User: The target is the flagellar protein FliJ from Gemmatimonas, possibly just one domain of it: MFRFRLQRILELREQHEQAKARELASARDAADRAAEARLSLQTLRSDSEAQLHAARGNGPRIGHLTQLGTVLTALDERLVVAGDAVKEADAEVRQAQELLEEAARDRRVLDRLKSRHADAWRSDEAQRDRTLMDEVALMQFARKQDQSAPRSADSTENVPPRDGSTR

The starting design is a 77-residue minibinder: SKEQEKQEAAFAAAIAELEEKAKDNEEFRKYVQRLKRLLKFFIMERNNEYIYKALSKLLTSSIEWLKEKIKEAEAAA

Structure prediction before any mutation:
Amino acid sequence: MFRFRLQRILELREQHEQAKARELASARDAADRAAEARLSLQTLRSDSEAQLHAARGNGPRIGHLTQLGTVLTALDERLVVAGDAVKEADAEVRQAQELLEEAARDRRVLDRLKSRHADAWRSDEAQRDRTLMDEVALMQFARKQDQSAPRSADSTENVPPRDGSTR
Amino acid sequence: SKEQEKQEAAFAAAIAELEEKAKDNEEFRKYVQRLKRLLKFFIMERNNEYIYKALSKLLTSSIEWLKEKIKEAEAAA
Repeated sequence: MFRFRLQRILELREQHEQAKARELASARDAADRAAEARLSLQTLRSDSEAQLHAARGNGPRIGHLTQLGTVLTALDERLVVAGDAVKEADAEVRQAQELLEEAARDRRVLDRLKSRHADAWRSDEAQRDRTLMDEVALMQFARKQDQSAPRSADSTENVPPRDGSTR
Repeated sequence: SKEQEKQEAAFAAAIAELEEKAKDNEEFRKYVQRLKRLLKFFIMERNNEYIYKALSKLLTSSIEWLKEKIKEAEAAA
């Protein structure tokens, strides 16, 4: 039965990769919320600007126009802040993506090593089985000939590869 | 503050009532959505007294305007 000597390390790298995937999902959720907040403010600014133009046409009181102007100024200030928040959230998504890609590469190194060792182990198993079959056939032939010929040491030991390197 | 929370709740209730009256008229529904966005901004500016007061006045006048327009539409029907 094949046993990978670095299986515990592989499992730890898988857990680390999963943690980075969860961090990326959280960063994406935060970026979505920042984008939605900015869009909401942009929509309200468009509403308020349209209302200001309509108020000019309908002759609203000067105090009403002052309030609309105050609100538009506040929205512009909040839109700068919201834009910066979107920018920061997008940067955090990119950072989380990079950390996940790094974790995935580290895990894949061990996955490939495990695959190579498993293949080598199966190859050694197959060779041992062929050598054993040849030895059995040789012993059956030697019995029929009733001769003691020197026995060939064709049998191979079935030992899994012992490459314990972790990558 | 408790006073701010009461005022915010009063605006939310007035807008909810208008939403029900406006549900069969697309233009009135659009205006109600604008009032909802304005209310969210009003709550956001809770700690900026100058902006908060301006938004309170704007919400008050905008709600009364929509009430009047709904009455005009009902009378014309």

Where do they meet?

Expert: The site is a helical surface of the target, running from Ser40 to Gln51 and from Gly63 to Arg78. The binder faces it with its second and third helices. Every structure and binding outcome here comes from computational prediction, not measurement. Each round is compared with the template, meaning the best design so far.

User: If L38I is the only difference from the starting template, does binding stay the same?

Expert: No, it is predicted to decrease. Binder Leu38, on the second helix, rests against target Leu44. With isoleucine, the binder cannot be placed reliably. Isoleucine is equally hydrophobic but branches nearer the backbone, so shape probably matters here. Leu38 stays.

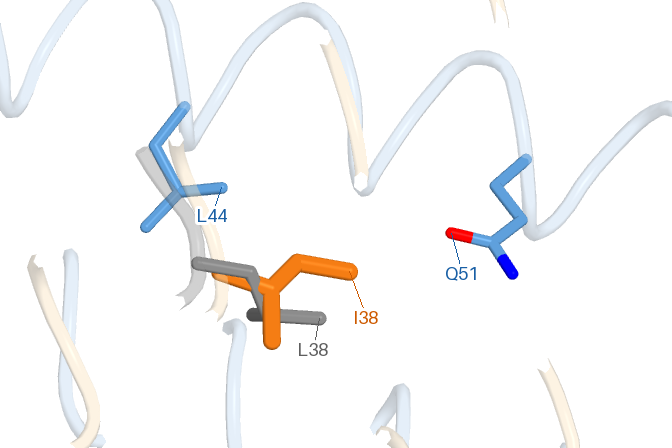
L38I is shown near target Leu44 and Gln51, with the old side chain gray, the new one orange and target residues blue. Here and below, any dashes link polar atoms that lie close in one sampled model; a bond that most other predictions lack is treated as absent in the text.

User: Does S62N tend to improve or spoil binding?

Expert: It tends to improve predicted binding. Binder Ser62, on the third helix, only grazes target Gln51, whereas asparagine forms a hydrogen bond with it. The longer amide side chain plausibly bridges a gap that serine cannot. Asn62 joins the template.

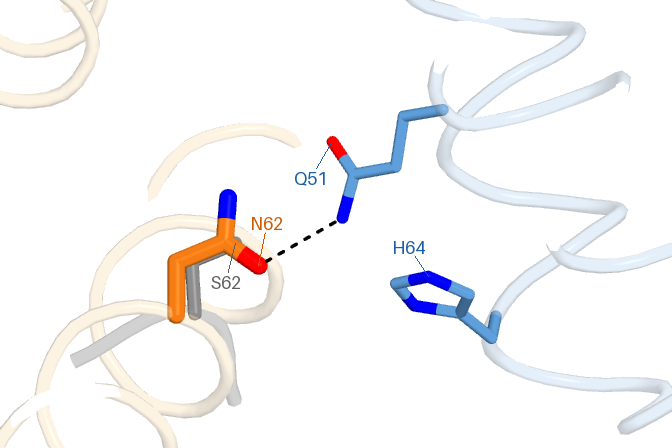
S62N is shown with target Gln51 and His64.

User: Does the L38A variant bind more tightly than the template?

Expert: No, it is predicted to bind far less tightly, and its position on the target is uncertain. Alanine's methyl group probably cannot cover target Leu44 as leucine does. Together with the isoleucine result, this suggests that both reach and shape count, so Leu38 remains.

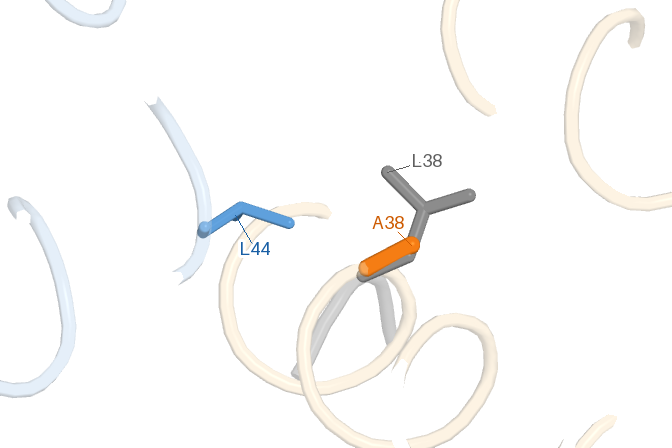
L38A is shown beside target Leu44.

User: Statement: L58S impairs recognition of the target. True?

Expert: True, predicted recognition is severely impaired. Binder Leu58, on the third helix, nestles against target Gln67, Leu68 and Val71. The serine variant has no dependable binding arrangement. A small polar side chain presumably leaves that largely hydrophobic patch unfilled. The template keeps leucine.

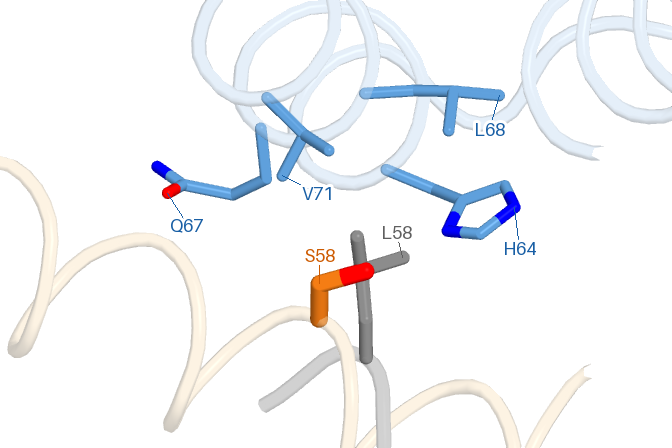
L58S is shown with target His64, Gln67, Leu68 and Val71.

User: What's L58M likely to do to binding?

Expert: Likely diminish it, according to the prediction, though less than serine does. Again the complex is too uncertain to read new contacts from. Methionine keeps the hydrophobic character, but its flexible, unbranched chain may fit target Leu68 and Val71 less snugly. Leu58 stays.

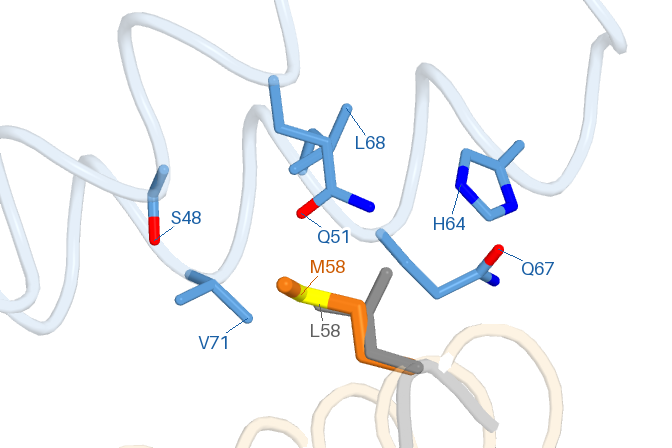
L58M is shown with target residues including Gln67, Leu68 and Val71.

User: With F41V as the only change, does binding hold steady?

Expert: No, it is expected to fall sharply. Binder Phe41, on the second helix, lies among target Leu41, Leu44, Val71, Ala74, Leu75 and Arg78, linking both stretches of the site. Valine yields no credible docking, probably because it is too small to span that surface. Phe41 is retained.

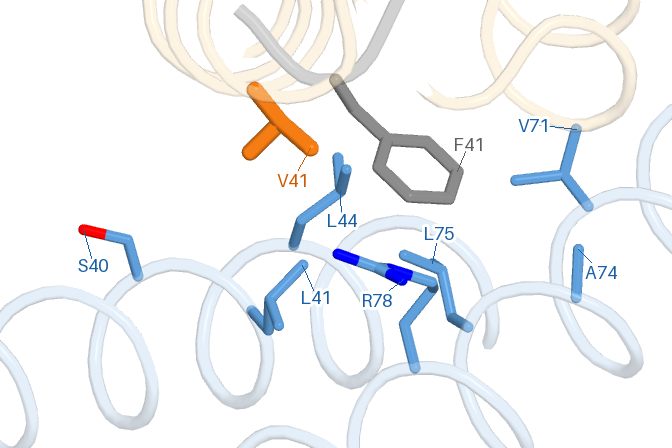
F41V is shown with target Leu41, Leu44, Val71, Leu75 and their neighbors.

User: Does F41Y help or harm binding?

Expert: It greatly harms predicted binding, and no trustworthy placement emerges. Tyrosine keeps the ring and adds only a hydroxyl. I infer that this group either crowds the target's leucines or is buried without a hydrogen-bond partner. The template keeps phenylalanine.

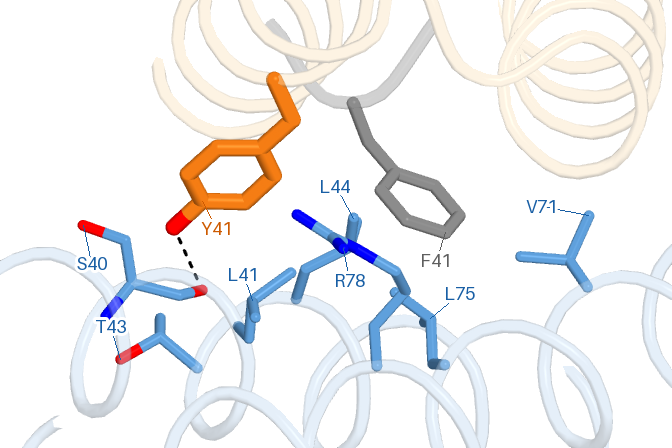
F41Y is shown with target Leu41, Leu44, Val71, Leu75 and Arg78, among others.

User: Is the R34Y variant a tighter binder than the template?

Expert: Yes, it is modelled as tighter. Binder Arg34, on the second helix, leans against target Asp47. Tyrosine lies across target Leu44, Asp47 and Gln51 and hydrogen-bonds to Ser48. A ring with a polar tip seems well suited to this mixed surface. Binder Asn62 loses its hydrogen bond to target Gln51, yet the design comes out ahead, and Tyr34 is carried forward.

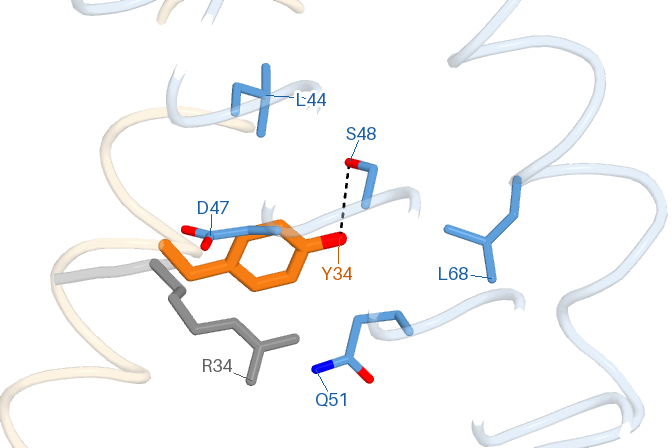
R34Y is shown with target Leu44, Asp47, Ser48, Gln51 and Leu68.

User: True or false: L55W impairs recognition?

Expert: True, the computed impairment is large. Binder Leu55, on the third helix, sits against target Val71. With tryptophan, the binder finds no convincing position. The bulky double ring may simply not fit between the helices. Leu55 stays.

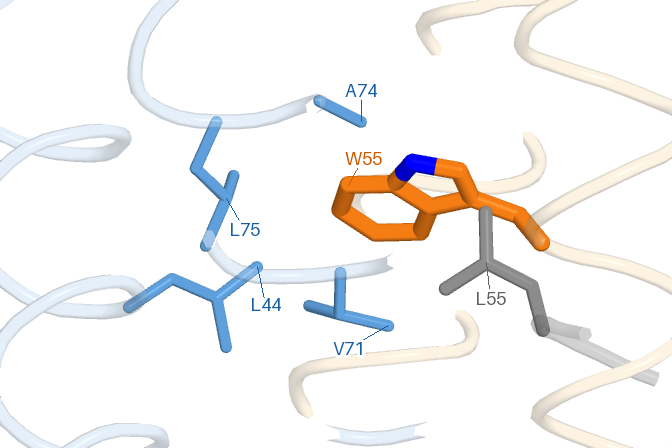
L55W is shown with target Leu44, Val71, Ala74 and Leu75.

User: What are R37G, I51V and K57Y together likely to do?

Expert: Likely enhance binding, by this prediction. On the binder's second helix, Arg37 touches target Thr43 and Leu44, while glycine only brushes Leu44. On the third, Val51 keeps the contact that Ile51 makes with target Ala74. Tyr57 keeps Lys57's contact with target Gln67 and adds His64. The ring's broader surface could explain the gain, but no substitution is tested alone, so none can take the credit. All three enter the template.

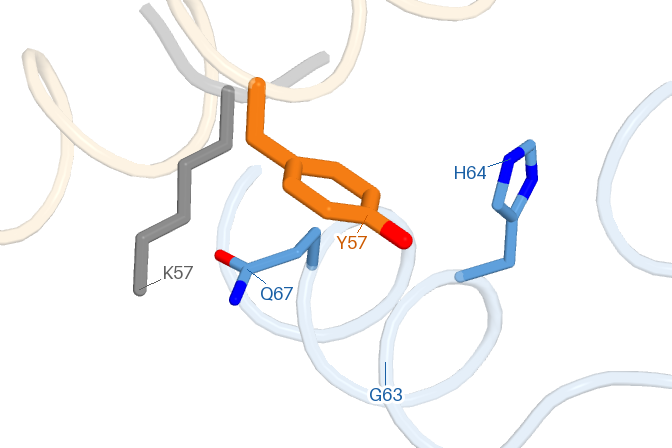
K57Y is shown with target Gly63, His64 and Gln67.

User: If only K40R differs from the template, is binding unchanged?

Expert: Yes, predicted binding is about the same. At binder position 40, on the second helix, lysine and arginine both just skim target Ser40. Exchanging long, positive side chains at the rim apparently matters little. Lys40 remains.

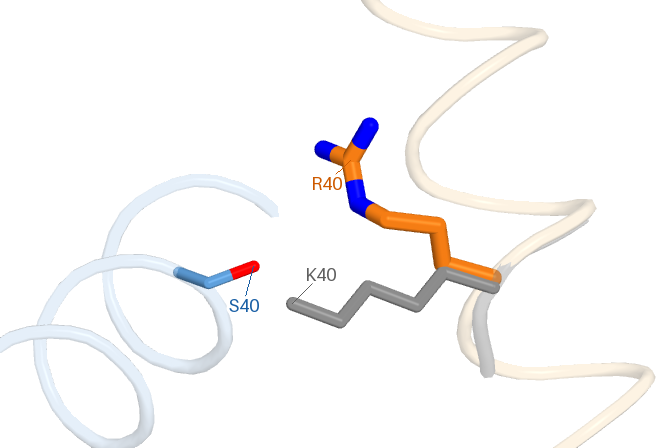
K40R is shown beside target Ser40.

User: Do Y34Q, K40S and L58I together improve or spoil binding?

Expert: They badly spoil it in the prediction, leaving the binder's placement unresolved. Glutamine removes the ring lying over target Leu44, Asp47, Ser48 and Gln51. Serine shortens a side chain that hardly reaches target Ser40, and isoleucine reshapes the one facing target Gln67, Leu68 and Val71. Earlier rounds make binder positions 34 and 58 the likelier causes, but the effects cannot be separated. None is kept.

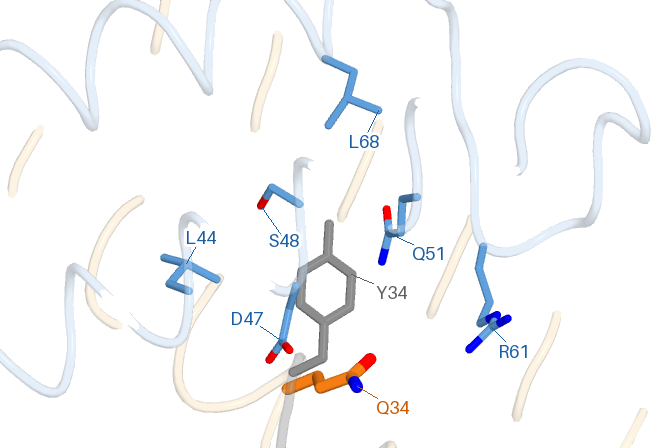
Y34Q is shown with target residues including Leu44, Asp47, Ser48 and Gln51.

User: Does a variant with V51A, A54L and L58F bind more tightly?

Expert: No, far less tightly, as modelled. All three lie on the binder's third helix. Ala51 loses valine's hold on target Ala74. Leu54 touches target Thr70 but drops Ala54's contact with Gln67. Phe58 keeps leucine's partners and adds target His64.

Elsewhere, binder Tyr31 gains a contact with target Gln51, Tyr34 a hydrogen bond to target Ser48, and Glu45 close contact with target Arg78. However, binder Phe41, Tyr50 and Tyr57 part from target Val71, Thr70 and His64, respectively. The larger side chains may be shifting the helix, though no single substitution can be blamed. The template is unchanged.

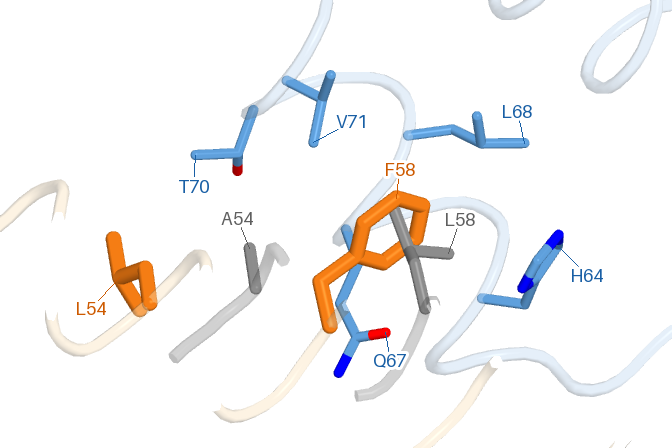
L58F and A54L are shown with target His64, Gln67, Leu68, Thr70 and Val71.

User: Statement: combining L38F, A54G and N62H impairs recognition. True?

Expert: True, recognition is predicted to suffer heavily, with no reliable complex to inspect. In the template, binder Leu38 meets target Leu44, Ala54 meets target Gln67 and Thr70, and Asn62 is at the fringe of target His64. Phenylalanine could crowd the first contact, glycine removes a methyl group and can loosen a helix, and histidine adds bulk at the edge. Which matters most is unclear, and all three are dropped.

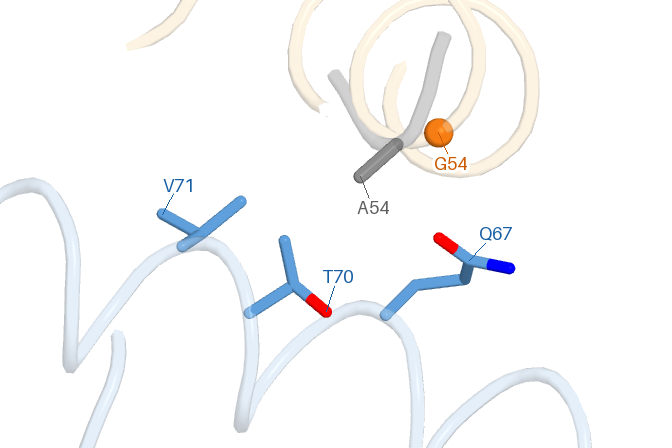
A54G is shown near target Gln67, Thr70 and Val71, with the variant laid onto the earlier design's pose.

User: What's the likely effect of L55V?

Expert: Likely almost none on predicted binding. Valine only just reaches target Val71, which leucine contacts fully. Binder Tyr34 also loses contact with target Ser48, and binder Phe41 with target Arg78. The contacts don't explain why these losses cost so little. Given the tryptophan result, this position seems to tolerate shrinking better than enlargement. Leu55 stays.

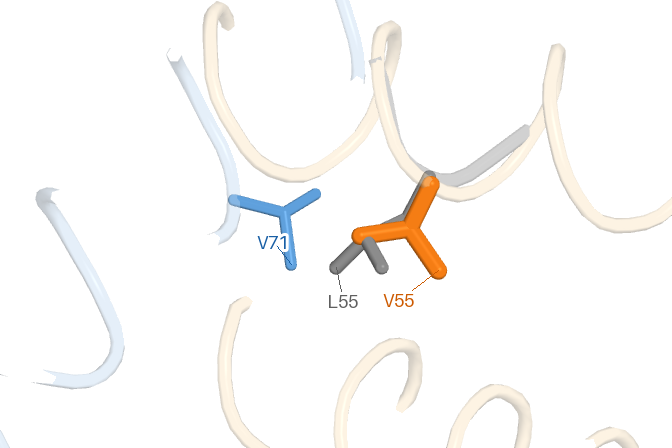
L55V is shown beside target Val71.

User: If M44Q is the sole change, does binding remain the same?

Expert: Yes, it is computed to stay about level. Binder Met44, on the second helix, lies against target Leu41 and Arg78, while glutamine makes only a faint contact with Leu41. Binder Lys40 gains a hydrogen bond to target Ser40, which may offset the loss. Met44 is kept.

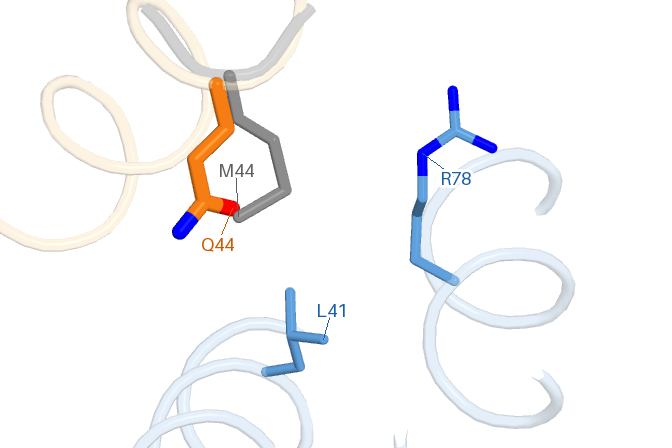
M44Q is shown with target Leu41 and Arg78.

User: Which design is best overall?

Expert: The template carrying R34Y, R37G, I51V, K57Y and S62N. It is predicted to bind far better than the starting design, and its interface is modelled with confidence.

Its sequence is: SKEQEKQEAAFAAAIAELEEKAKDNEEFRKYVQYLKGLLKFFIMERNNEYVYKALSYLLTSNIEWLKEKIKEAEAAA

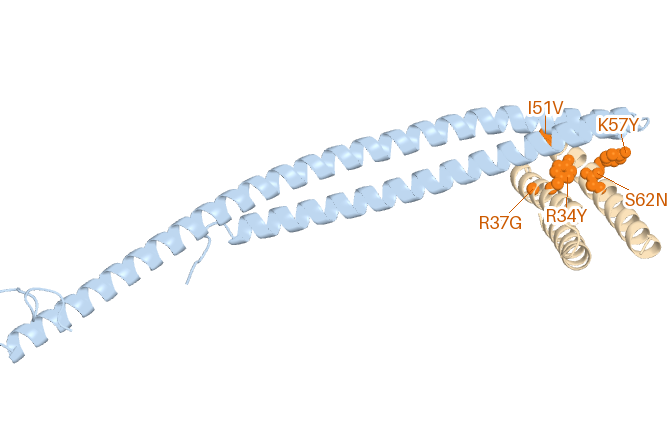
The whole final complex shows the target in pale blue, the binder in pale orange and the side chains that differ from the start as orange spheres.

User: What does this target want from a binder?

Expert: The predictions favor a closely fitted hydrophobic center. Binder Phe41 covers the patch around target Leu41, Leu44, Val71 and Leu75. Binder Leu38 meets target Leu44, and binder Leu58 meets target Leu68 and Val71. Every replacement tried at these three positions, alone or in combination, fares worse, even when chemically similar.

Around that center, they favor tyrosine at binder position 34, across target Leu44 to Gln51. Binder Tyr57, beside target His64 and Gln67, also appears useful, but is supported only together with Gly37 and Val51. Binder Asn62 helps when introduced, although its hydrogen bond does not persist. The best design also pairs binder Glu45 with target Arg78 in a salt bridge, and binder Ser61 with target His64 in a hydrogen bond, neither tested by substitution.

There is more latitude at binder positions 40, 44 and 55, which accept arginine, glutamine and valine, respectively. The predictions argue against shrinking or reshaping the central side chains, adding a hydroxyl to binder Phe41, or putting something as bulky as tryptophan at binder position 55.